# Fitting an antibody to a charged surface on an acyl carrier protein

Charged and polar side chains are comfortable in water, so a binder that covers them must replace the interactions it takes away. This site, on an acyl carrier protein from Myxococcia, mixes glutamates, lysine and arginine with exposed leucines and a loop bearing an asparagine. The problem is to cover the nonpolar parts while satisfying their polar neighbors.

All complexes here are modeled, and the binding outcomes are predictions drawn from them, not measurements. The binder is an antibody Fv, numbered sequentially along each chain.

Target: MHTDEQIITLFKEAVKEVDTGTKVGDVTMATELSSLGLDSVMTMEVIGVMEEKLNIRFPDEDLATIKRMGDLAGLVRKLS

Starting binder: VH: QVQLVQSGAEVKKPGSSVKVSCKASGYTFSSYASHWVRQAPGQGLEWMGWILPLVDMTQYNEKFKGRVTITADKSTSTAYMELSSLRSEDTAVYYCARLTRKDGYWGQGTTVTVSS VL: DIQMTQSPSSLSASVGDRVTITCKASQNIDNRFAWYQQKPGKAPKSLISSATTLQSGVPSRFSGSGSGTDFTLTISSLQPEDFATYFCQQQYDGKVTFGQGTKVEIK

Co-folded model of the target and the binder:
Amino acid sequence: MHTDEQIITLFKEAVKEVDTGTKVGDVTMATELSSLGLDSVMTMEVIGVMEEKLNIRFPDEDLATIKRMGDLAGLVRKLS
Amino acid sequence: QVQLVQSGAEVKKPGSSVKVSCKASGYTFSSYASHWVRQAPGQGLEWMGWILPLVDMTQYNEKFKGRVTITADKSTSTAYMELSSLRSEDTAVYYCARLTRKDGYWGQGTTVTVSS
Amino acid sequence: DIQMTQSPSSLSASVGDRVTITCKASQNIDNRFAWYQQKPGKAPKSLISSATTLQSGVPSRFSGSGSGTDFTLTISSLQPEDFATYFCQQQYDGKVTFGQGTKVEIK
Repeated sequence: MHTDEQIITLFKEAVKEVDTGTKVGDVTMATELSSLGLDSVMTMEVIGVMEEKLNIRFPDEDLATIKRMGDLAGLVRKLS
Repeated sequence: QVQLVQSGAEVKKPGSSVKVSCKASGYTFSSYASHWVRQAPGQGLEWMGWILPLVDMTQYNEKFKGRVTITADKSTSTAYMELSSLRSEDTAVYYCARLTRKDGYWGQGTTVTVSS
Repeated sequence: DIQMTQSPSSLSASVGDRVTITCKASQNIDNRFAWYQQKPGKAPKSLISSATTLQSGVPSRFSGSGSGTDFTLTISSLQPEDFATYFCQQQYDGKVTFGQGTKVEIK
């Protein structure tokens, strides 16, 4: 099972791959993804990087439910 | 030029363990999963698991859970697979691979023979 | 777990024949699917990624089609060097599953 810490670290690394100039601060399971300074295109690119690294596919209907880091972490666990 | 170079052939007795290494070069090792796949003589490919070194994250085939441990050393760009409690049916060629949506690169294979 | 069922398990064909190999997934896997070729004593070689994308250096007589659950590898004009075993592969659920393989023999 993937831990919260592993998923957060992977998310931060995915952000760096999409745009090396974007720095996300402290991230917890309660952090709203909209608060991280990522536009919708960058967010979908970050999701794509995570799909590649985790060897999973995020269905569009599941992506629409994500608001906080905890929602993303739950989805990663469900789809792995 | 992605390259995966594996350790040499092994002959083992039932009940023992084997640890195979896979040295990666030509890419950022920590950023891609290293997969392990085995192939018994005359048989198909059987996926064993992967490790993503960046976050020390692993996924295993349930068949091998409890007997297989996959690890990585980022400082040497080397992945390892250890299979314990060996049986004769574990005789196979063991491959490491970098499998992505865009491509697949494979090591040369390591023959492990388990015999009394 | 996702199962990948390949057919046929083996076939024999003449040089110049059109050969098709099919692979069926037990659930929708979108295009998270690849084809590999393996010759005796060698590691598998990537042929097709993402169901349809031909890998660099792979002859154009190879093509892949399908998405979802049903996938096909086609060799438009079989050559002697195409004697090999072909495997399909999924990577949709954080795991990898291979089909059982199709051995292609040249008559």

Each mutant is compared with the parent sequence, the best design up to that point.

## 1. Light-chain R32M

This CDR-L1 mutation leaves predicted binding about level and is not kept. Arginine forms a salt bridge with target E51 and a hydrogen bond to the I56 backbone, but sits near the like-charged R57. Methionine retains only contact with R57, and heavy-chain R101 loses its bonds to target E52. Relief of repulsion may offset these losses.

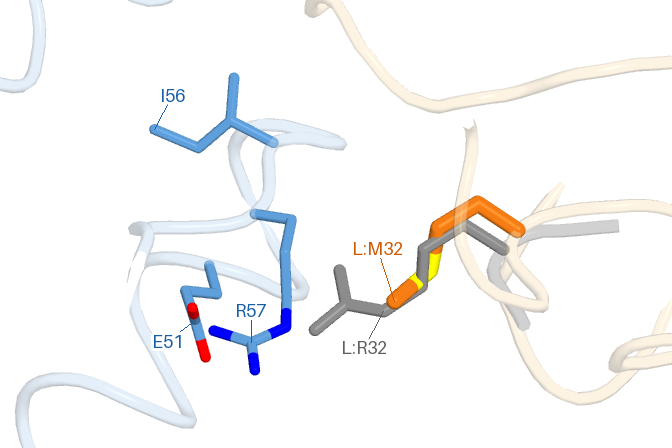
Light-chain R32M near target E51, I56 and R57, with the old side chain gray, the new one orange and target residues blue. Throughout, dashed lines are the polar contacts of just the one model drawn; some don't hold up in repeat predictions, and the text doesn't count them.

## 2. Heavy-chain D56S

Predicted binding hardly moves with D56S in CDR-H2, so the parent sequence stays. Both residues hydrogen-bond to target Q6 through their backbone, which suggests that the side chain matters little.

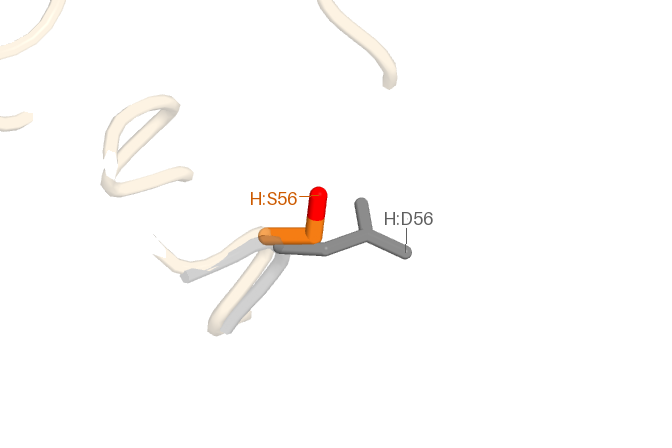
Close-up of heavy-chain D56S.

## 3. Heavy-chain V55N

V55N, also in CDR-H2, brings a large predicted loss and is discarded. Valine rests against target T9 and L10 while its backbone bonds to Q6. The mutant has no reliable modeled placement; a polar amide may be poorly suited to this partly nonpolar patch.

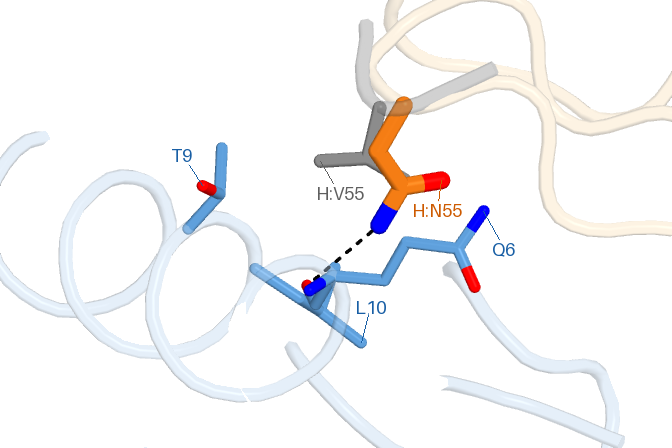
Heavy-chain V55N with target Q6, T9 and L10.

## 4. Light-chain Q91I and G94H

Together these CDR-L3 mutations are predicted to weaken binding, and both are dropped. Isoleucine touches target N55 but cannot reproduce glutamine's hydrogen bond. Histidine contacts target I56 and S80, giving up glycine's backbone bond to N55. Light-chain K95 also releases that asparagine. Leaving N55 short of partners is a plausible cost, though neither mutation is isolated.

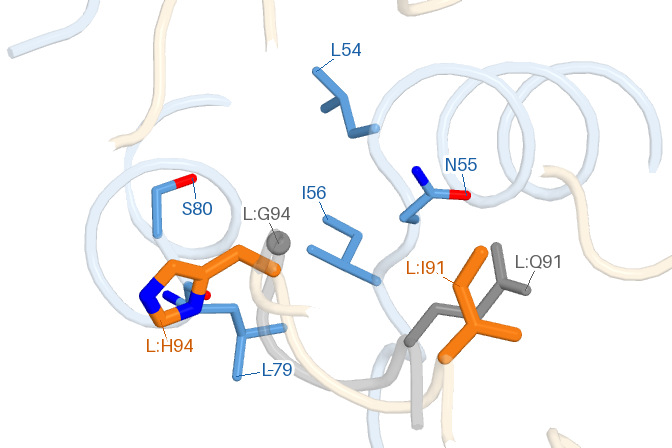
Light-chain Q91I and G94H around target L54, N55, I56 and S80.

## 5. Heavy-chain R101N and light-chain Q91G

The pair, in CDR-H3 and CDR-L3, yields a predicted gain and becomes the parent sequence. Asparagine keeps the backbone bond to target E52 but gives up arginine's salt bridge, while glycine only grazes target N55. Light-chain R32 loses both its bridge to target E51 and its close approach to R57. These mostly lost contacts do not explain the gain, and the credit cannot be divided.

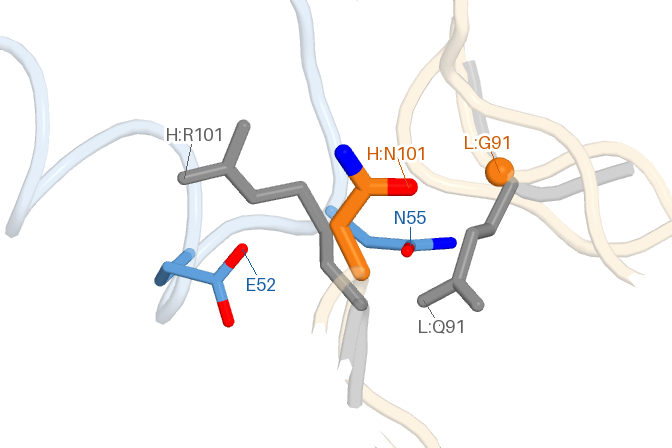
Heavy-chain R101N and light-chain Q91G with target E52 and N55.

## 6. Heavy-chain L54S

L54S in CDR-H2 is predicted to strengthen binding and is carried forward. Leucine lies against target E13 with nothing to offer its carboxylate. Serine hydrogen-bonds to it, probably a better exchange for the water displaced.

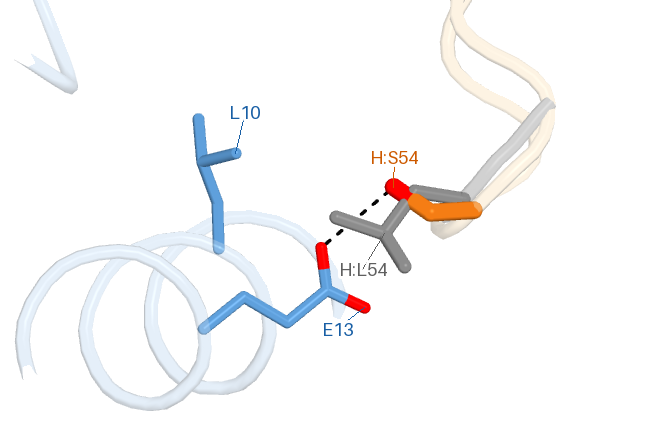
Heavy-chain L54S beside target L10 and E13.

## 7. Heavy-chain V55A

V55A makes no appreciable predicted difference and is not adopted here. Alanine still meets target T9 and L10, although the backbone bond to Q6 disappears. Given the asparagine result, nonpolar character seems more important at this position than valine's bulk.

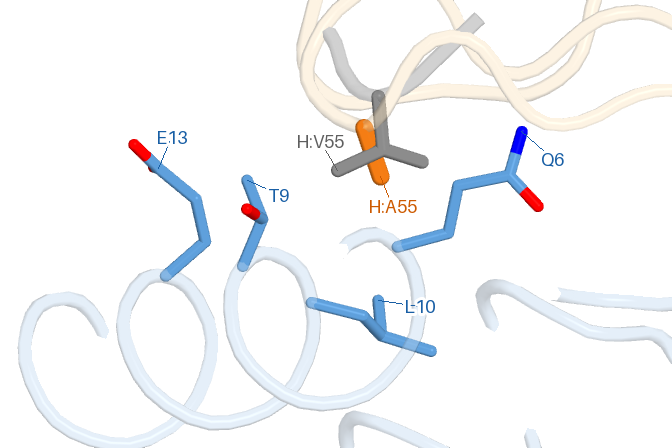
Heavy-chain V55A with target Q6, T9, L10 and E13.

## 8. Heavy-chain L52I and V55A, light-chain D93N and V96I

This combination gives a predicted gain and becomes the parent sequence. In CDR-H2, isoleucine contacts target L10 where leucine met K53, making a hydrophobic pairing, and alanine retains the backbone bond to Q6. Both CDR-L3 positions remain at the fringe of the interface. Elsewhere, heavy-chain S31 and Y32 gain hydrogen bonds to target E13 and E17, respectively. V55A alone was neutral, so the benefit probably requires at least one of the other mutations.

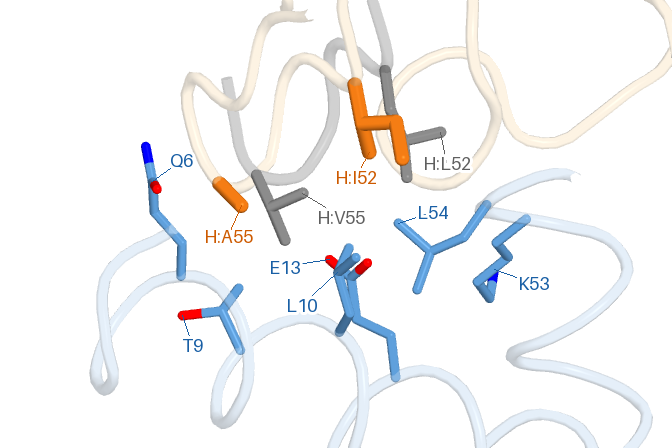
Heavy-chain L52I and V55A near target Q6, T9, L10, E13 and K53.

## 9. Heavy-chain Y32K

A large predicted loss follows Y32K in CDR-H1, which is rejected. Tyrosine hydrogen-bonds to target E17 and lies against K53. Lysine only brushes target E17, V18 and E45, with the antibody docked differently. Placing a positive charge near target K53 may disfavor the original arrangement.

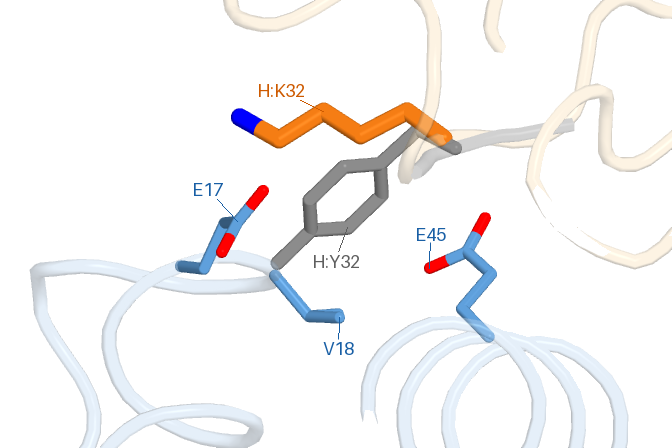
Heavy-chain Y32K near target E17, V18 and E45, with the old binder overlaid on the new pose.

## 10. Heavy-chain K102R

Predicted binding is essentially unchanged by K102R in CDR-H3, and lysine stays. Both long, basic side chains lie against target E52. The mutant adds a backbone hydrogen bond there, without evident benefit.

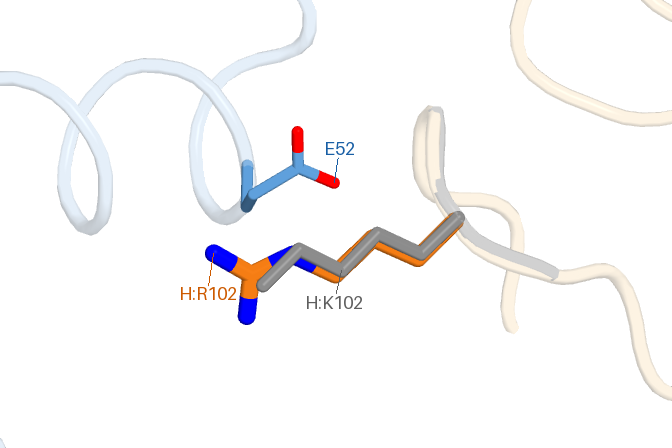
Heavy-chain K102R beside target E52.

## 11. Light-chain R32K and N93L

These mutations are predicted to weaken binding sharply and are discarded. In this parent sequence, arginine bridges target E51 and E52 and bonds to the I56 backbone; the shorter lysine does neither. Leucine gains contact with target L79 and a backbone bond to N55, while heavy-chain Y32 disengages. Since R32M was tolerated earlier, the missing arginine cannot simply take the blame.

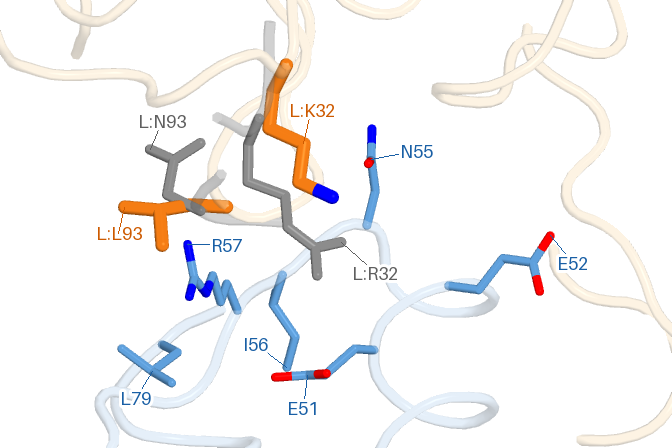
Light-chain R32K and N93L with target E51, E52, N55, I56, R57 and L79.

## 12. Light-chain G94I

On its own, G94I produces a predicted loss, so glycine remains. Isoleucine reaches target I56 and S80 but forfeits the backbone bond to N55. Heavy-chain H35 and L99 also lose their bonds to that asparagine, and heavy-chain N101 releases target E52. Glycine's small size probably lets both chains close around N55.

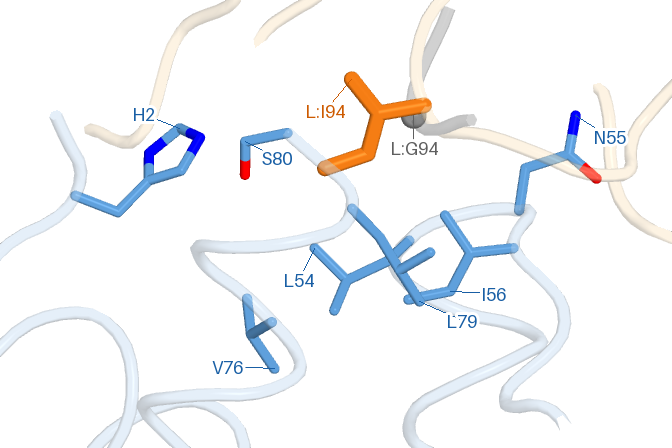
Light-chain G94I among target L54, N55, I56, L79 and S80.

## 13. Light-chain Y92T

Y92T in CDR-L3 is neutral for predicted binding and is not retained. Threonine loses the ring's contact with target R57 but preserves the bond between their backbones, and light-chain R32 gains contact with target I56. The ring appears dispensable.

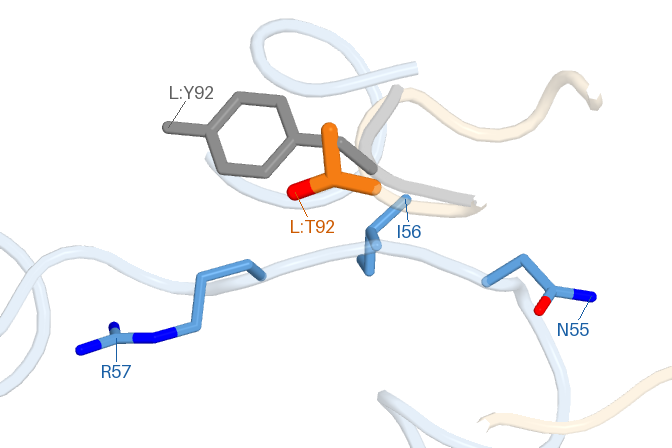
Light-chain Y92T with target N55, I56 and R57.

## 14. Heavy-chain Y32A

With Y32A, predicted binding holds steady and the parent sequence stands. Alanine makes no persistent contact, and heavy-chain S31 loses its bond to target E13. Tyrosine's contacts thus seem expendable, suggesting that the Y32K loss comes from what lysine introduces.

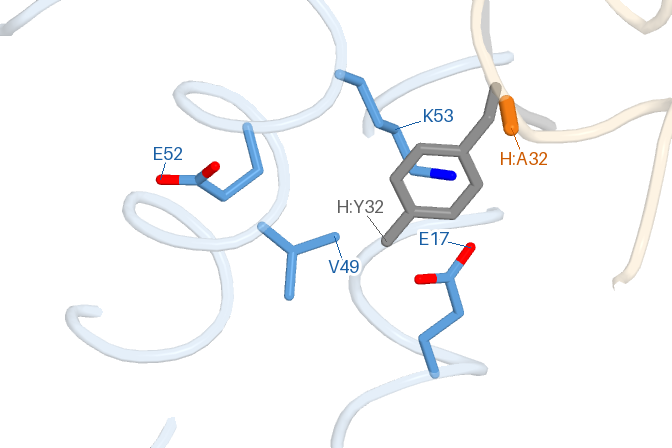
Heavy-chain Y32A near target E17, E52 and K53.

## 15. Heavy-chain S31Y and light-chain D30W

The two aromatic replacements cause a large predicted loss and are dropped. In CDR-H1, tyrosine lies against target E13 and E17 without serine's hydrogen bond to E13, and heavy-chain Y32 loses its contacts. In CDR-L1, tryptophan touches target R57 but removes aspartate's salt bridge. Either exchange of polar pairing for bulk could contribute.

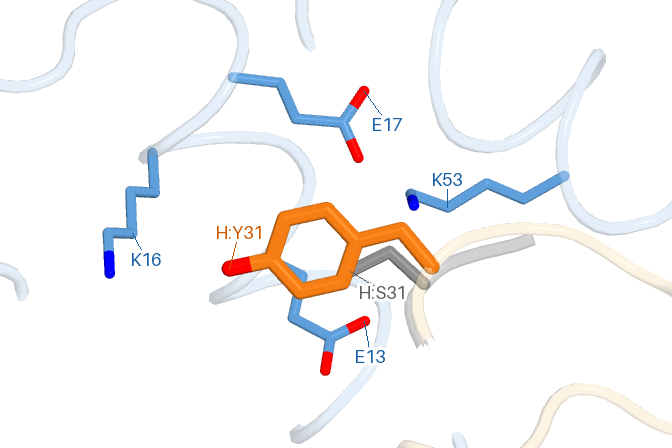
Heavy-chain S31Y with target E13, K16, E17 and K53.

## 16. Heavy-chain S31R, I52L and S54F, light-chain Y92V

This set is predicted to weaken binding greatly, and none of it is kept. The antibody shifts to another surface: arginine bridges target E51 and D60, leucine and phenylalanine meet target M44, and valine has no lasting contact. Losing both serines that bond to target E13 may undermine the original placement, but no single cause is established.

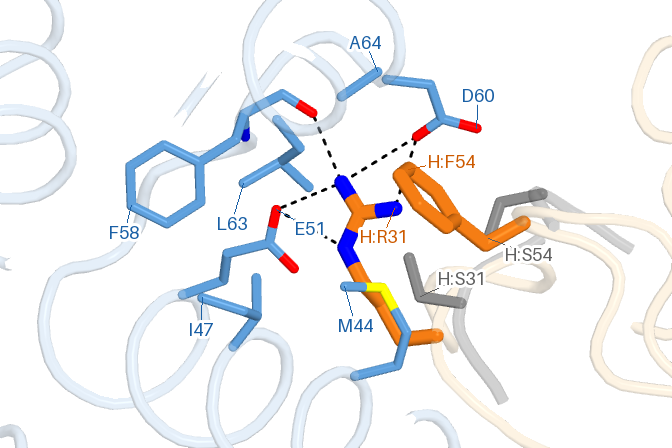
Heavy-chain S31R and S54F near target M44, E51, D60 and L63, with the old binder overlaid on the new pose.

## 17. Light-chain D30Y and G94V

The result is a large predicted loss, leaving the parent sequence in place. Tyrosine trades the salt bridge with target R57 for contact with P59. Valine's backbone bonds to target L79 instead of N55, and heavy-chain H35 and L99 release N55 too. This resembles G94I, although D30Y may add to the damage.

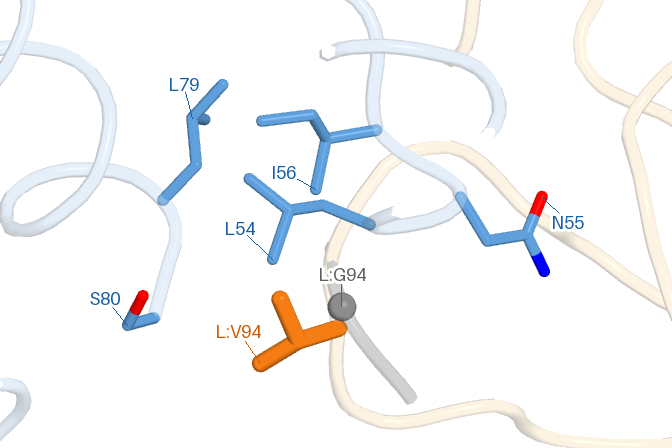
Light-chain G94V with target N55, I56, L79 and S80.

## The final design and what this target favors

The best design is mutant 8, carrying heavy-chain L52I, L54S, V55A and R101N with light-chain Q91G, D93N and V96I. It shows a large predicted gain over the start, and its interface is modeled with confidence.

Final binder: VH: QVQLVQSGAEVKKPGSSVKVSCKASGYTFSSYASHWVRQAPGQGLEWMGWIIPSADMTQYNEKFKGRVTITADKSTSTAYMELSSLRSEDTAVYYCARLTNKDGYWGQGTTVTVSS VL: DIQMTQSPSSLSASVGDRVTITCKASQNIDNRFAWYQQKPGKAPKSLISSATTLQSGVPSRFSGSGSGTDFTLTISSLQPEDFATYFCQQGYNGKITFGQGTKVEIK

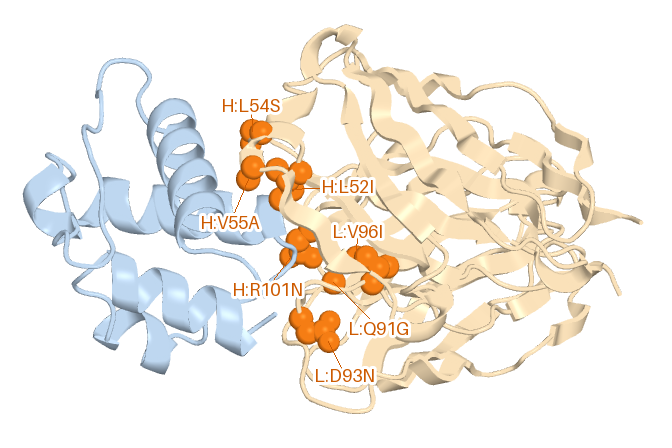
The final complex, with the target pale blue, the binder pale orange and side chains that differ from the start as orange spheres.

Along the target's first helix, the predictions favor nonpolar cover for L10, supplied by heavy-chain I52, M57 and a small residue at 55, alongside a hydrogen-bond donor for target E13, best supported by heavy-chain S54. Heavy-chain W50 covers target L54, though it is never varied.

At the target's loop, they favor glycine at light-chain 94, with N55 bonded by that backbone and by heavy-chain H35 and L99. An acidic light-chain 30 complements target R57, although that evidence comes only from combined mutations. Heavy-chain 56 and 102 and light-chain 92 tolerate the single replacements tried.

The predictions argue against asparagine at heavy-chain 55, lysine at heavy-chain 32, larger side chains at light-chain 94 and, less certainly, bulky replacements for the serines facing target E13.